Varying a nanobody against a glycerophosphoryl diester phosphodiesterase

An aspartate in a loop, with a glycine and a valine for neighbours, places a negative charge beside a small nonpolar surface on glycerophosphoryl diester phosphodiesterase from Myxococcota. This enzyme is our target, and the binder is a nanobody (VHH). All structures and outcomes here are computed rather than measured, so read every effect on binding as a prediction.

Target sequence: MMILAHRGASDAYLENTLPAFLHALERGADGVELDVQLSRDGEVVVFHDPDLIRLAGRQQRIEHTTWDELAQVQLHRNQRIPRLADLLAAYPTDRWLNVELKAGGPAVAQKTVALLAGRPKVILSSFDPRLLLAARAAGSAYEHALLLAAQSPPFLHVGGAQAFGCGAVHLDHRLTTAATVARYHAQGLVVGVWTVNGLLRKQEVAAWGVDRIITDCP

Starting nanobody: QGQLVESGGGLVQPGGSLRLSCADAGSFLNIYIMGWYRQAPGKERELVARIFEDGRITYADFVKGRFTISRDNAKSTLYLQMNSLKPEDTAMYYCAKRPNLVVEGGEIYWGQGTRVTVSA

A model of the two together, with the target as the first chain:
């Protein structure tokens, strides 16, 4: 079973920062999960929210802010927003990297695939299957994982992974049962679950044969 | 040929053991996700065990430590060691391989199957 750290070791360090990613690897995680989106001027930044309210107390939206401006933002705990390029320069190539495509249309997929070129041990994921198609069209040879939650359209739960060329599903753990895992496995899919933090819940999903656990606390 | 060929099935008493083999002549098994599936009469096909290219293994819940999947890359052969067999393990057992890379629907290649019968 693979353990991926959700935005890094985000139980101990600020999410989506280099200290959170490196600490997750020190704890023995197989890799990390992170979120990417585009700045106004097209830089691929590692950041989850569409705006800076929660992590910096600022009303600015990522998509309306240039990288030069984002580079000056101080997040909580004296942290900075990473660029994907800067993260990749520091992240080892022998550990897994799950990159979630959040926003930016086809351009975030294109630029992310270009930055990842030649790197082993990558999983691309998204709630938006159009971003995964755009990544494939941009030449992604990586495994794609369809993210599924309660608000996902019902047809994506039934056949979305096959329809959009994904080899994996990453499921909200609250929607997941032993029967759910068996159903996706029968289709030949890899099954990950998120976000699993409780020890007993980790043991329960592991007993069902889940392939990946995505957790804040690796 | 690229054909998956299963062997080692048969009739066994409850509590017995069988070792299934799946030959994929000329293949490097460590570039695929390899698995064993089973289908009992009147039931849906289900995953039994799978081994990833990096050696990580997943077992179905019902296995409960009784089965062991392994591969021998030099012989291009996948194995399933089945111990403590129960009547409910009676099924056709299939070897399957899937490329790690999922492109245009990600096809799974199936063997013809080998029958396992556990009779009380």
């Amino acid at each position: 079973m693979m353990i991926l750290a959700h935005r890094g070791a985000s139980d101990a360090y600020l999410e989506n920062t280099l200290p959170a990613f490196l600490h997750a690897l020190e704890r023995g995680a197989d890799g990390v999960e992170l979120d990417v989106q585009l700045s106004r001027d097209g830089e691929v930044v590692v950041f989850h929210d569409p705006d800076l309210i929660r992590l910096a107390g600022r009303q600015q939206r990522i998509e309306h802010t240039t990288w030069d401006e984002l580079a000056q933002v101080q997040l909580h705990r004296n942290q900075r927003i990473p660029r994907l390029a800067d993260l990749l320069a520091a992240y080892p190539t022998d550990r897994w990297l799950n990159v979630e495509l959040k926003a930016g249309g086809p351009a975030v997929a294109q630029k992310t695939v270009a930055l990842l070129a030649g790197r082993p041990k990558v999983i691309l994921s998204s709630f938006d299957p159009r971003l995964l198609l755009a990544a494939r069209a941009a030449g992604s040879a990586y495994e794609h994982a369809l993210l599924l939650a309660a608000q996902s359209p019902p047809f994506l739960h039934v056949g979305g992974a096959q329809a959009f060329g994904c080899g994996a599903v990453h499921l909200d753990h609250r929607l997941t049962t032993a029967a759910t895992v068996a159903r996706y496995h029968a289709q030949g899919l890899v099954v990950g679950v998120w976000t699993v933090n409780g020890l007993l819940r980790k043991q329960e999903v592991a007993a069902w044969g889940v392939d990946r656990i995505i957790t804040d606390c690796p | 040929q690229g054909q998956l060929v299963e062997s080692g099935g048969g009739l066994v008493q409850p509590g017995g053991s069988l070792r299934l083999s799946c030959a994929d002549a000329g293949s490097f098994l460590n570039i695929y996700i390899m698995g064993w599936y089973r289908q009992a009469p009147g039931k849906e096909r289900e995953l039994v065990a799978r081994i990833f290219e990096d050696g990580r293994i997943t077992y179905a819940d019902f296995v409960k430590g009784r089965f062991t999947i392994s591969r021998d890359n030099a012989k291009s052969t996948l194995y399933l060691q089945m111990n403590s067999l129960k009547p409910e393990d009676t099924a056709m057992y299939y070897c399957a391989k899937r490329p790690n890379l999922v492109v245009e629907g990600g096809e799974i290649y199936w063997g013809q199957g080998t029958r396992v019968t556990v009779s009380a």

Numbering runs sequentially along each chain and follows no antibody scheme. In the starting binder's CDR2, Thr58 and Phe52 both meet that aspartate, target Asp211, while Arg50 hydrogen-bonds to the backbone of target Leu189 and Arg56 rests on target Met2. From CDR3, Arg98 and Val102 converge on target Gly167, and framework Leu47 lies against target His185. Each mutant is built on the working design, meaning the best binder so far.

Relative to the starting design, p.Thr58Asp probably binds far worse. Binder Thr58 sits against target Gly209 and Asp211 and hydrogen-bonds to the latter, whereas the mutant cannot be placed reliably on the target. Losing the hydroxyl is a plausible cause, perhaps made worse by bringing two negative charges together. The start remains the working design.

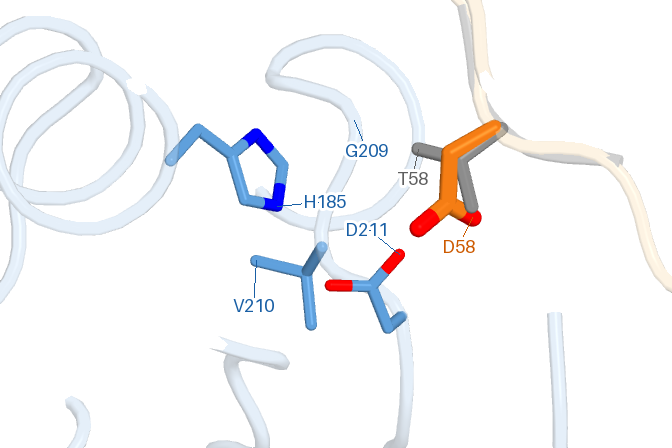
Binder p.Thr58Asp is laid onto the earlier pose near target Gly209 and Asp211, with the old side chain gray, the new one orange and target residues blue. Only one of the repeated predictions is pictured each time, with dashes for its possible hydrogen bonds; some don't hold up in repeat predictions, and the text doesn't count them.

If the binder undergoes p.Phe52Asn/p.Thr58Ile/p.Asn100Gly, its complex is predicted to form far less readily. Beforehand, binder Phe52 covers target Val190 and Asp211, and Asn100 in CDR3 only grazes target Glu143. Afterwards no dependable arrangement emerges. An aromatic ring and the hydroxyl of binder Thr58 disappear together, so the blame cannot be divided, and the set is dropped.

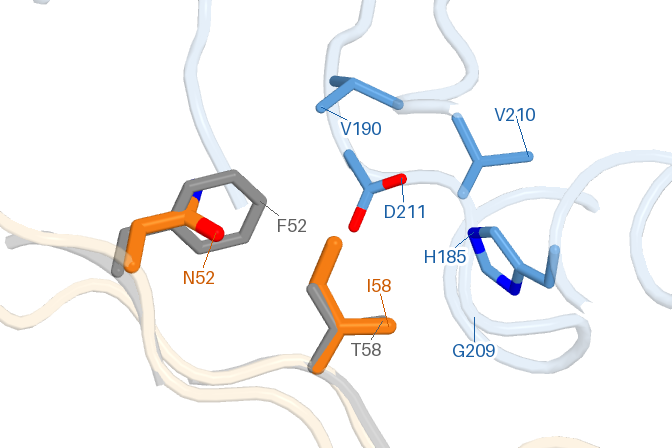
Binder p.Phe52Asn/p.Thr58Ile is overlaid on the earlier pose beside target Val190, Gly209 and Asp211.

Against the target, the p.Arg56Ile/p.Thr58Ala/p.Leu101His form is expected to perform much worse than the working design. It replaces the side chain resting on target Met2, removes the hydroxyl bonded to target Asp211, and alters a CDR3 leucine that brushes target Ala141. Its bound position is too uncertain to show which change matters, and none is kept.

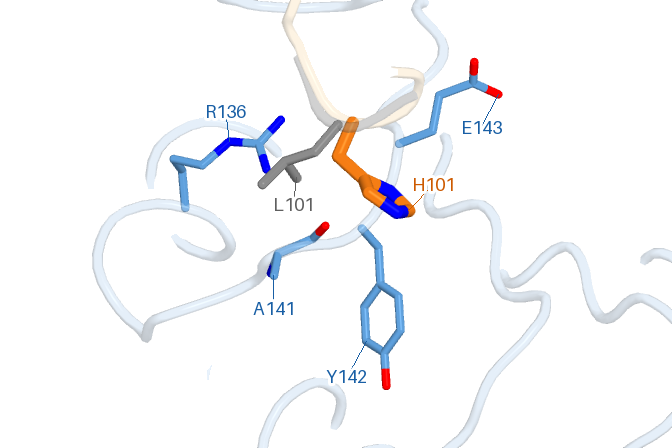
Binder p.Leu101His appears on the earlier pose with target Arg136, Ala141 and Glu143.

Relative to the working design, p.Arg56Ile alone probably binds far worse. Binder Arg56 lies against target Met2, and with isoleucine the complex has no trustworthy geometry. A short, branched hydrocarbon may lack the reach or the charge that suits this spot. Arginine stays.

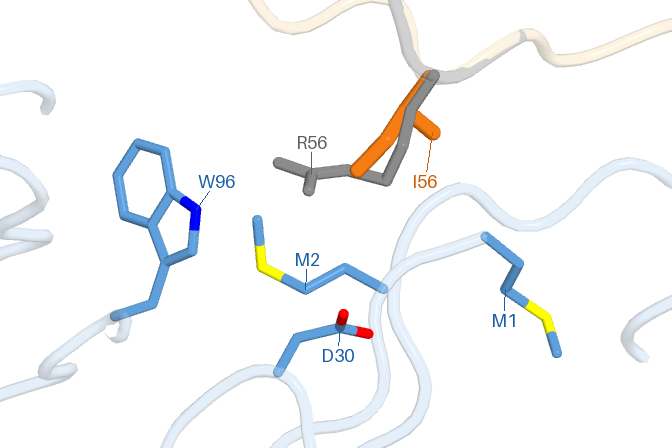
Binder p.Arg56Ile is set on the earlier pose among target Met2, Asp30 and Trp96.

With p.Val102Thr/p.Ile108Leu, the complex is predicted to form less readily. Binder Val102 contacts target Gly167 and makes a backbone hydrogen bond to target Arg136, but threonine merely skims target Ala141. Further along CDR3, Leu108 settles on target Gly188, which isoleucine hardly reached, and binder Arg50 gains a hydrogen bond to target His185. These gains apparently fail to cover the losses, and the pair is set aside.

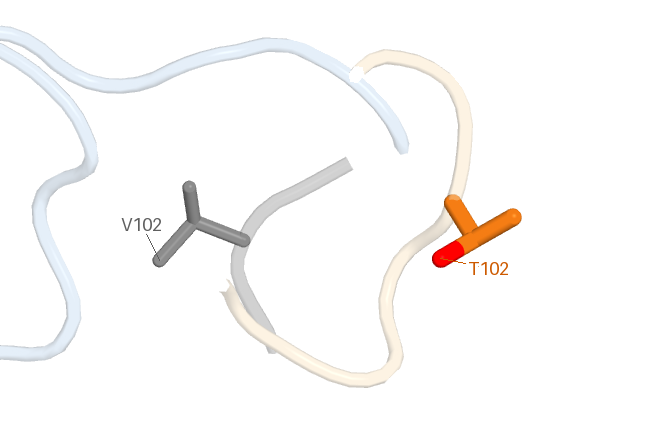
Binder p.Val102Thr is shown with the old binder laid onto the new pose.

The p.Asn100Arg form is computed to perform better against the target, and it becomes the working design. Binder Asn100 only just reaches target Glu143, and the arginine holds no lasting contact, although framework Asp61 now meets target Trp208. A positive charge near a glutamate could help, but the local contacts do not explain the gain.

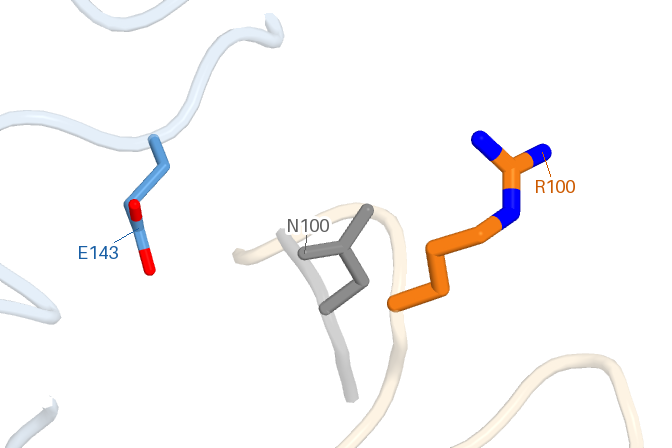
Binder p.Asn100Arg is shown near target Glu143.

Compared with this new working design, p.Tyr59Phe/p.Arg98Gly/p.Leu101Asp probably binds much worse. Binder Arg98 forms a salt bridge with target Glu143 and hydrogen-bonds to the backbones of target Gly167 and Gly188, side-chain contacts that glycine cannot supply. Binder Tyr59 lightly touches target Trp208 and Gly209, as binder Leu101 does target Ala141. The mutant has no reliable placement and is dropped. Losing the arginine is the obvious suspect, though that change is not isolated.

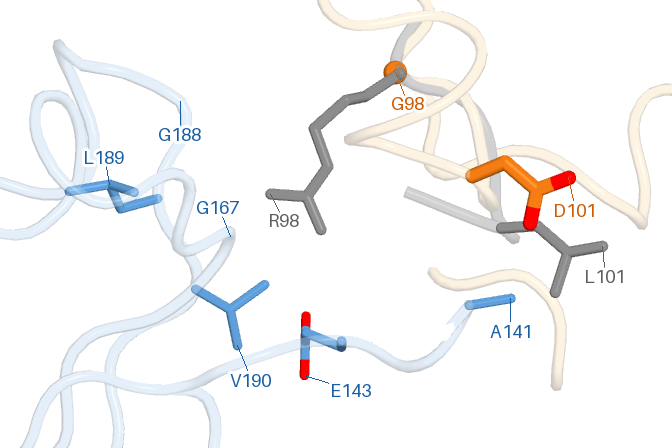
Binder p.Arg98Gly/p.Leu101Asp is overlaid on the earlier pose by target Ala141, Glu143, Gly167 and Gly188.

If the binder undergoes p.Arg56Ile with Arg100 now present, its complex is again expected to form far less readily. The arginine's contact with target Met2 gives way to an uncertain binding arrangement. The same result in two backgrounds strengthens the case for keeping binder Arg56.

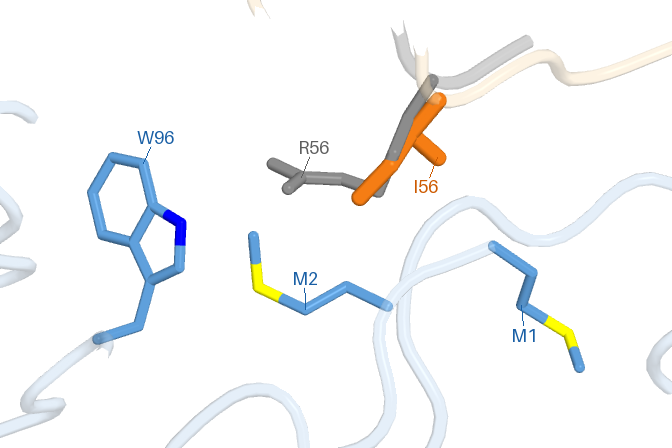
Binder p.Arg56Ile is shown with target Met1, Met2 and Trp96.

Against the target, the p.Asp54Thr/p.Tyr59Arg/p.Ile108Leu form is predicted to perform far worse than the working design. The original contacts are all marginal: binder Asp54 with target Trp96, binder Tyr59 with target Trp208 and Gly209, and binder Ile108 with target Gln187 and Gly188. The mutant yields no convincing complex and is discarded. Such light contacts leave the loss unexplained, a reminder that peripheral positions are not always free to change.

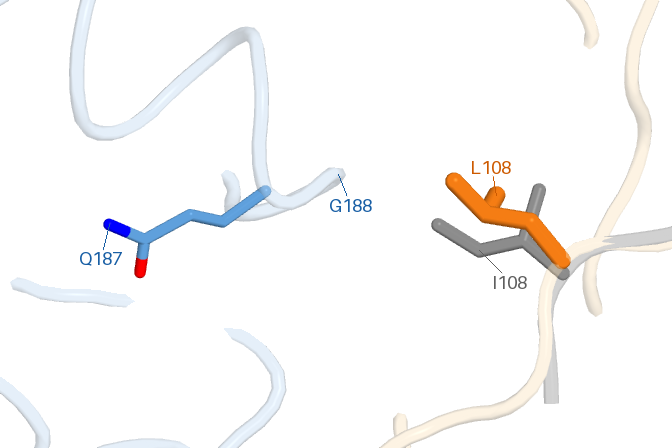
Binder p.Ile108Leu is placed on the earlier pose next to target Gln187 and Gly188.

Relative to the working design, p.Val103Trp/p.Gly105Asn probably binds far better. In CDR3, Val103 has no persistent partner, whereas Trp103 lies across target Gly167, Gly188 and Leu189. Glycines leave their backbone accessible, which plausibly suits a broad, flat ring. Binder Gly105 grazes target Gly165, while Asn105 makes no regular contact. Elsewhere, binder Tyr37, Arg98 and Val102 gain packing against target Ala186, Gly188 and Ala141, respectively. This mutant cannot separate the two mutations, and both are carried forward.

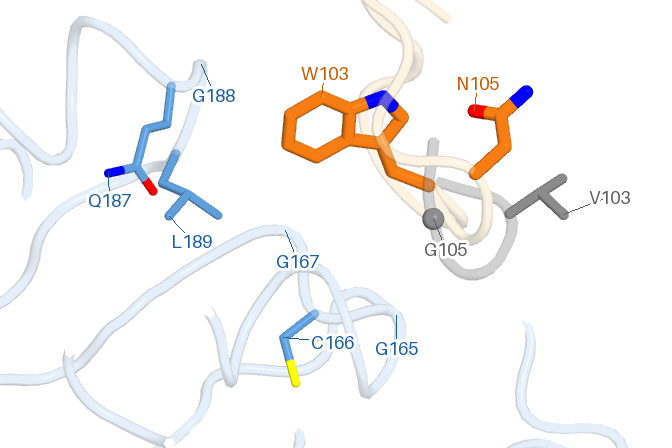
Binder p.Val103Trp/p.Gly105Asn is shown with target Gly165, Gly167, Gly188 and Leu189.

After p.Trp103Tyr, the complex is predicted to form much less readily. Tyrosine keeps none of the tryptophan's hold on target Gly167, Gly188 and Leu189. Binder Tyr37, Arg98 and Val102 also lose their packing against target Ala186, Gly188 and Arg136, respectively, although binder Arg100 picks up target Trp96. An aromatic ring alone seems insufficient, and the larger indole is retained.

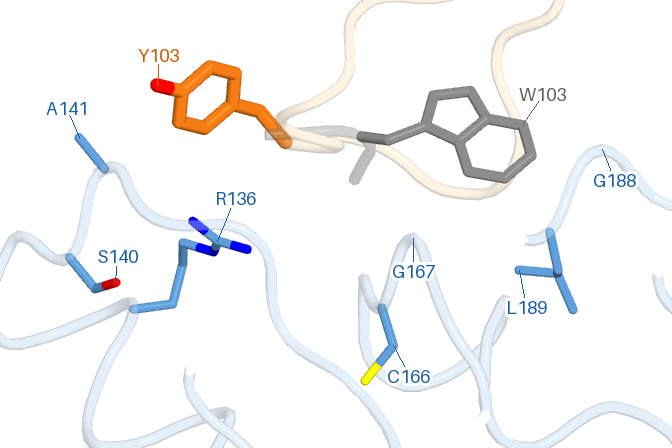
Binder p.Trp103Tyr is shown among target Arg136, Gly167, Gly188 and Leu189.

The p.Trp103Asn form is expected to perform far worse than the working design. The small polar side chain only brushes target Arg136, Tyr142 and Gly165 instead of covering the glycine patch. Binder Arg98 and Val102 lose packing, while binder Arg100 again gains target Trp96. Both replacements leave binder Asn105 in place, so the tryptophan itself appears important, and it stays.

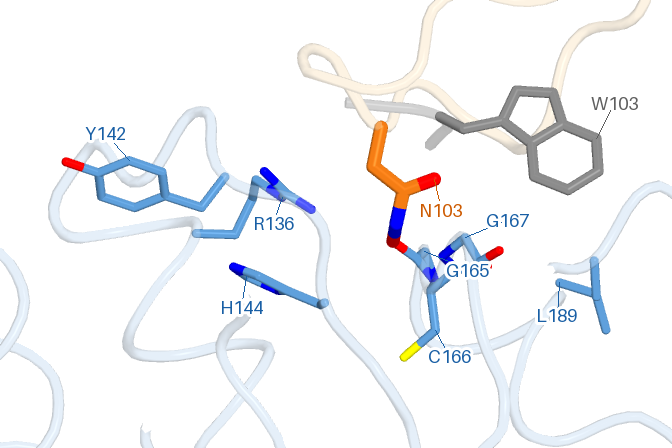
Binder p.Trp103Asn is shown with target Arg136, Tyr142, Gly165 and Gly167.

Compared with the working design, p.Thr58Leu/p.Val102His probably binds far worse. Binder Leu58 still touches target Gly209 and Asp211 but lacks threonine's hydrogen bond. Binder His102 stays against target Ala141 and adds a backbone-to-backbone hydrogen bond there, yet gives up valine's contact with target Arg136. Binder Tyr37, Arg98 and Glu104 lose packing too. The missing hydroxyl fits every other replacement of binder Thr58, though the histidine may share the blame. Neither mutation is kept.

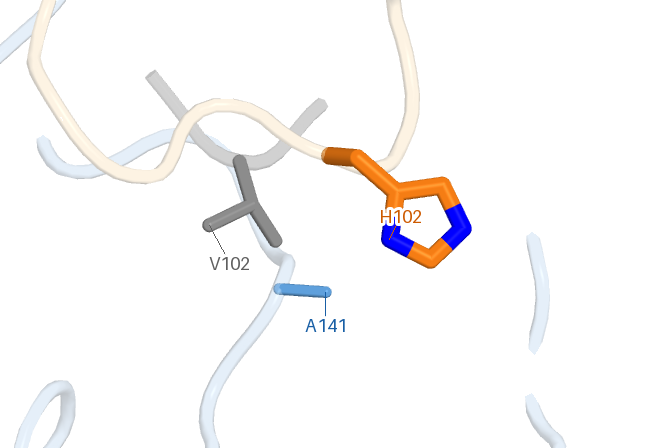
Binder p.Val102His is shown by target Ala141, with the old binder laid onto the new pose.

If the binder undergoes p.Leu29Ala/p.Asn30Gly/p.Arg50His, its complex is predicted to form more readily. The two CDR1 positions make no sustained target contact before or after. Binder Arg50 hydrogen-bonds to target His185 and the backbone of target Leu189 and forms a salt bridge with target Asp211, while His50 simply hydrogen-bonds to that aspartate. Binder Tyr37 also loses a hydrogen bond to the backbone of target His185, and binder Arg98 its packing against target Gly188. The contacts do not account for the improvement, and no single mutation can claim it. All three are carried forward.

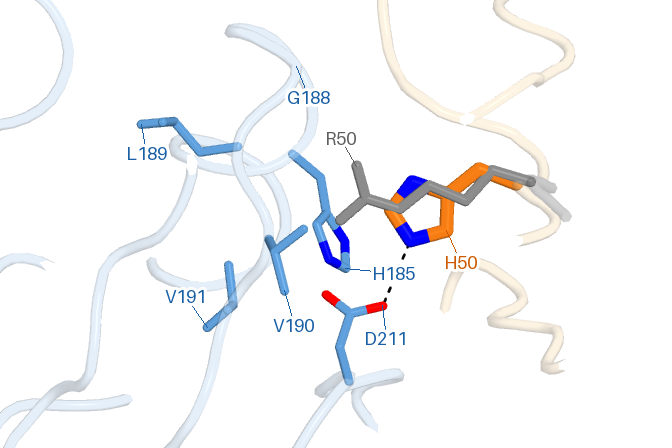
Binder p.Arg50His is shown with target His185, Leu189 and Asp211.

Against the target, the p.Phe52Trp form is computed to perform much worse than the working design. Binder Phe52 fits against target Val190 and Asp211, but the tryptophan version finds no well-defined position. The bulkier ring may crowd this part of the interface, so phenylalanine is retained.

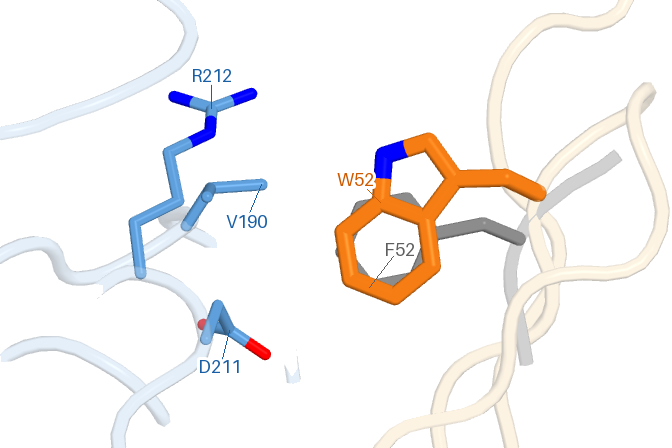
Binder p.Phe52Trp is shown beside target Val190, Asp211 and Arg212.

The best design overall carries p.Leu29Ala/p.Asn30Gly/p.Arg50His/p.Asn100Arg/p.Val103Trp/p.Gly105Asn. It is predicted to bind far better than the start, and its interface is modelled with confidence.

Final nanobody: QGQLVESGGGLVQPGGSLRLSCADAGSFAGIYIMGWYRQAPGKERELVAHIFEDGRITYADFVKGRFTISRDNAKSTLYLQMNSLKPEDTAMYYCAKRPRLVWENGEIYWGQGTRVTVSA

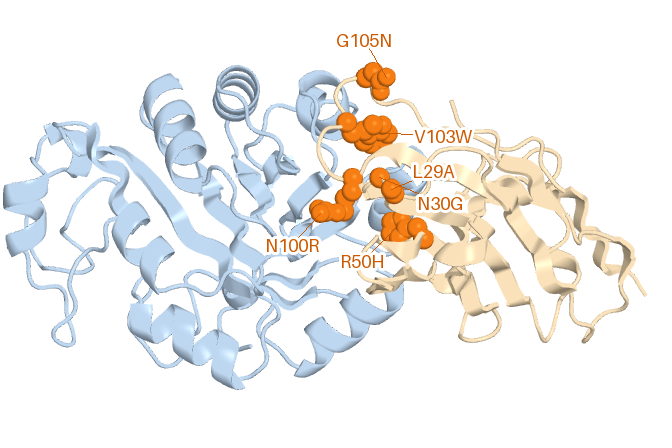
The whole final complex shows the target in pale blue and the binder in pale orange, with side chains that differ from the start as orange spheres.

For this target, the predictions favor a closely fitted CDR2. Around target Asp211, they prefer the small hydroxyl side chain of binder Thr58 and the phenyl ring of binder Phe52, with binder His50 as a further hydrogen-bond partner. Binder position 56 is best served by long, positive arginine, which in the final model rests on target Met2 and forms a salt bridge with target Asp30. Framework Tyr37, Leu47 and Asp61 add packing against target Ala186, His185 and Trp208, respectively.

In CDR3, the predictions favor the broad ring of Trp103 over target Gly167, Gly188 and Leu189, alongside binder Arg98 bonding to the glycine backbones. Binder Val102 lies against target Arg136 and Ala141, and binder Glu104 pairs with that arginine. Binder Arg100 ends up touching target Trp96 and pairing with target Glu143, despite the like charge of target Arg212 nearby. On the binder, the predictions argue against a smaller residue at 103, isoleucine at 56, tryptophan at 52 and aspartate at 58. Less directly, the combined mutants warn against nonpolar replacements for Thr58 and against giving up Arg98 or Val102.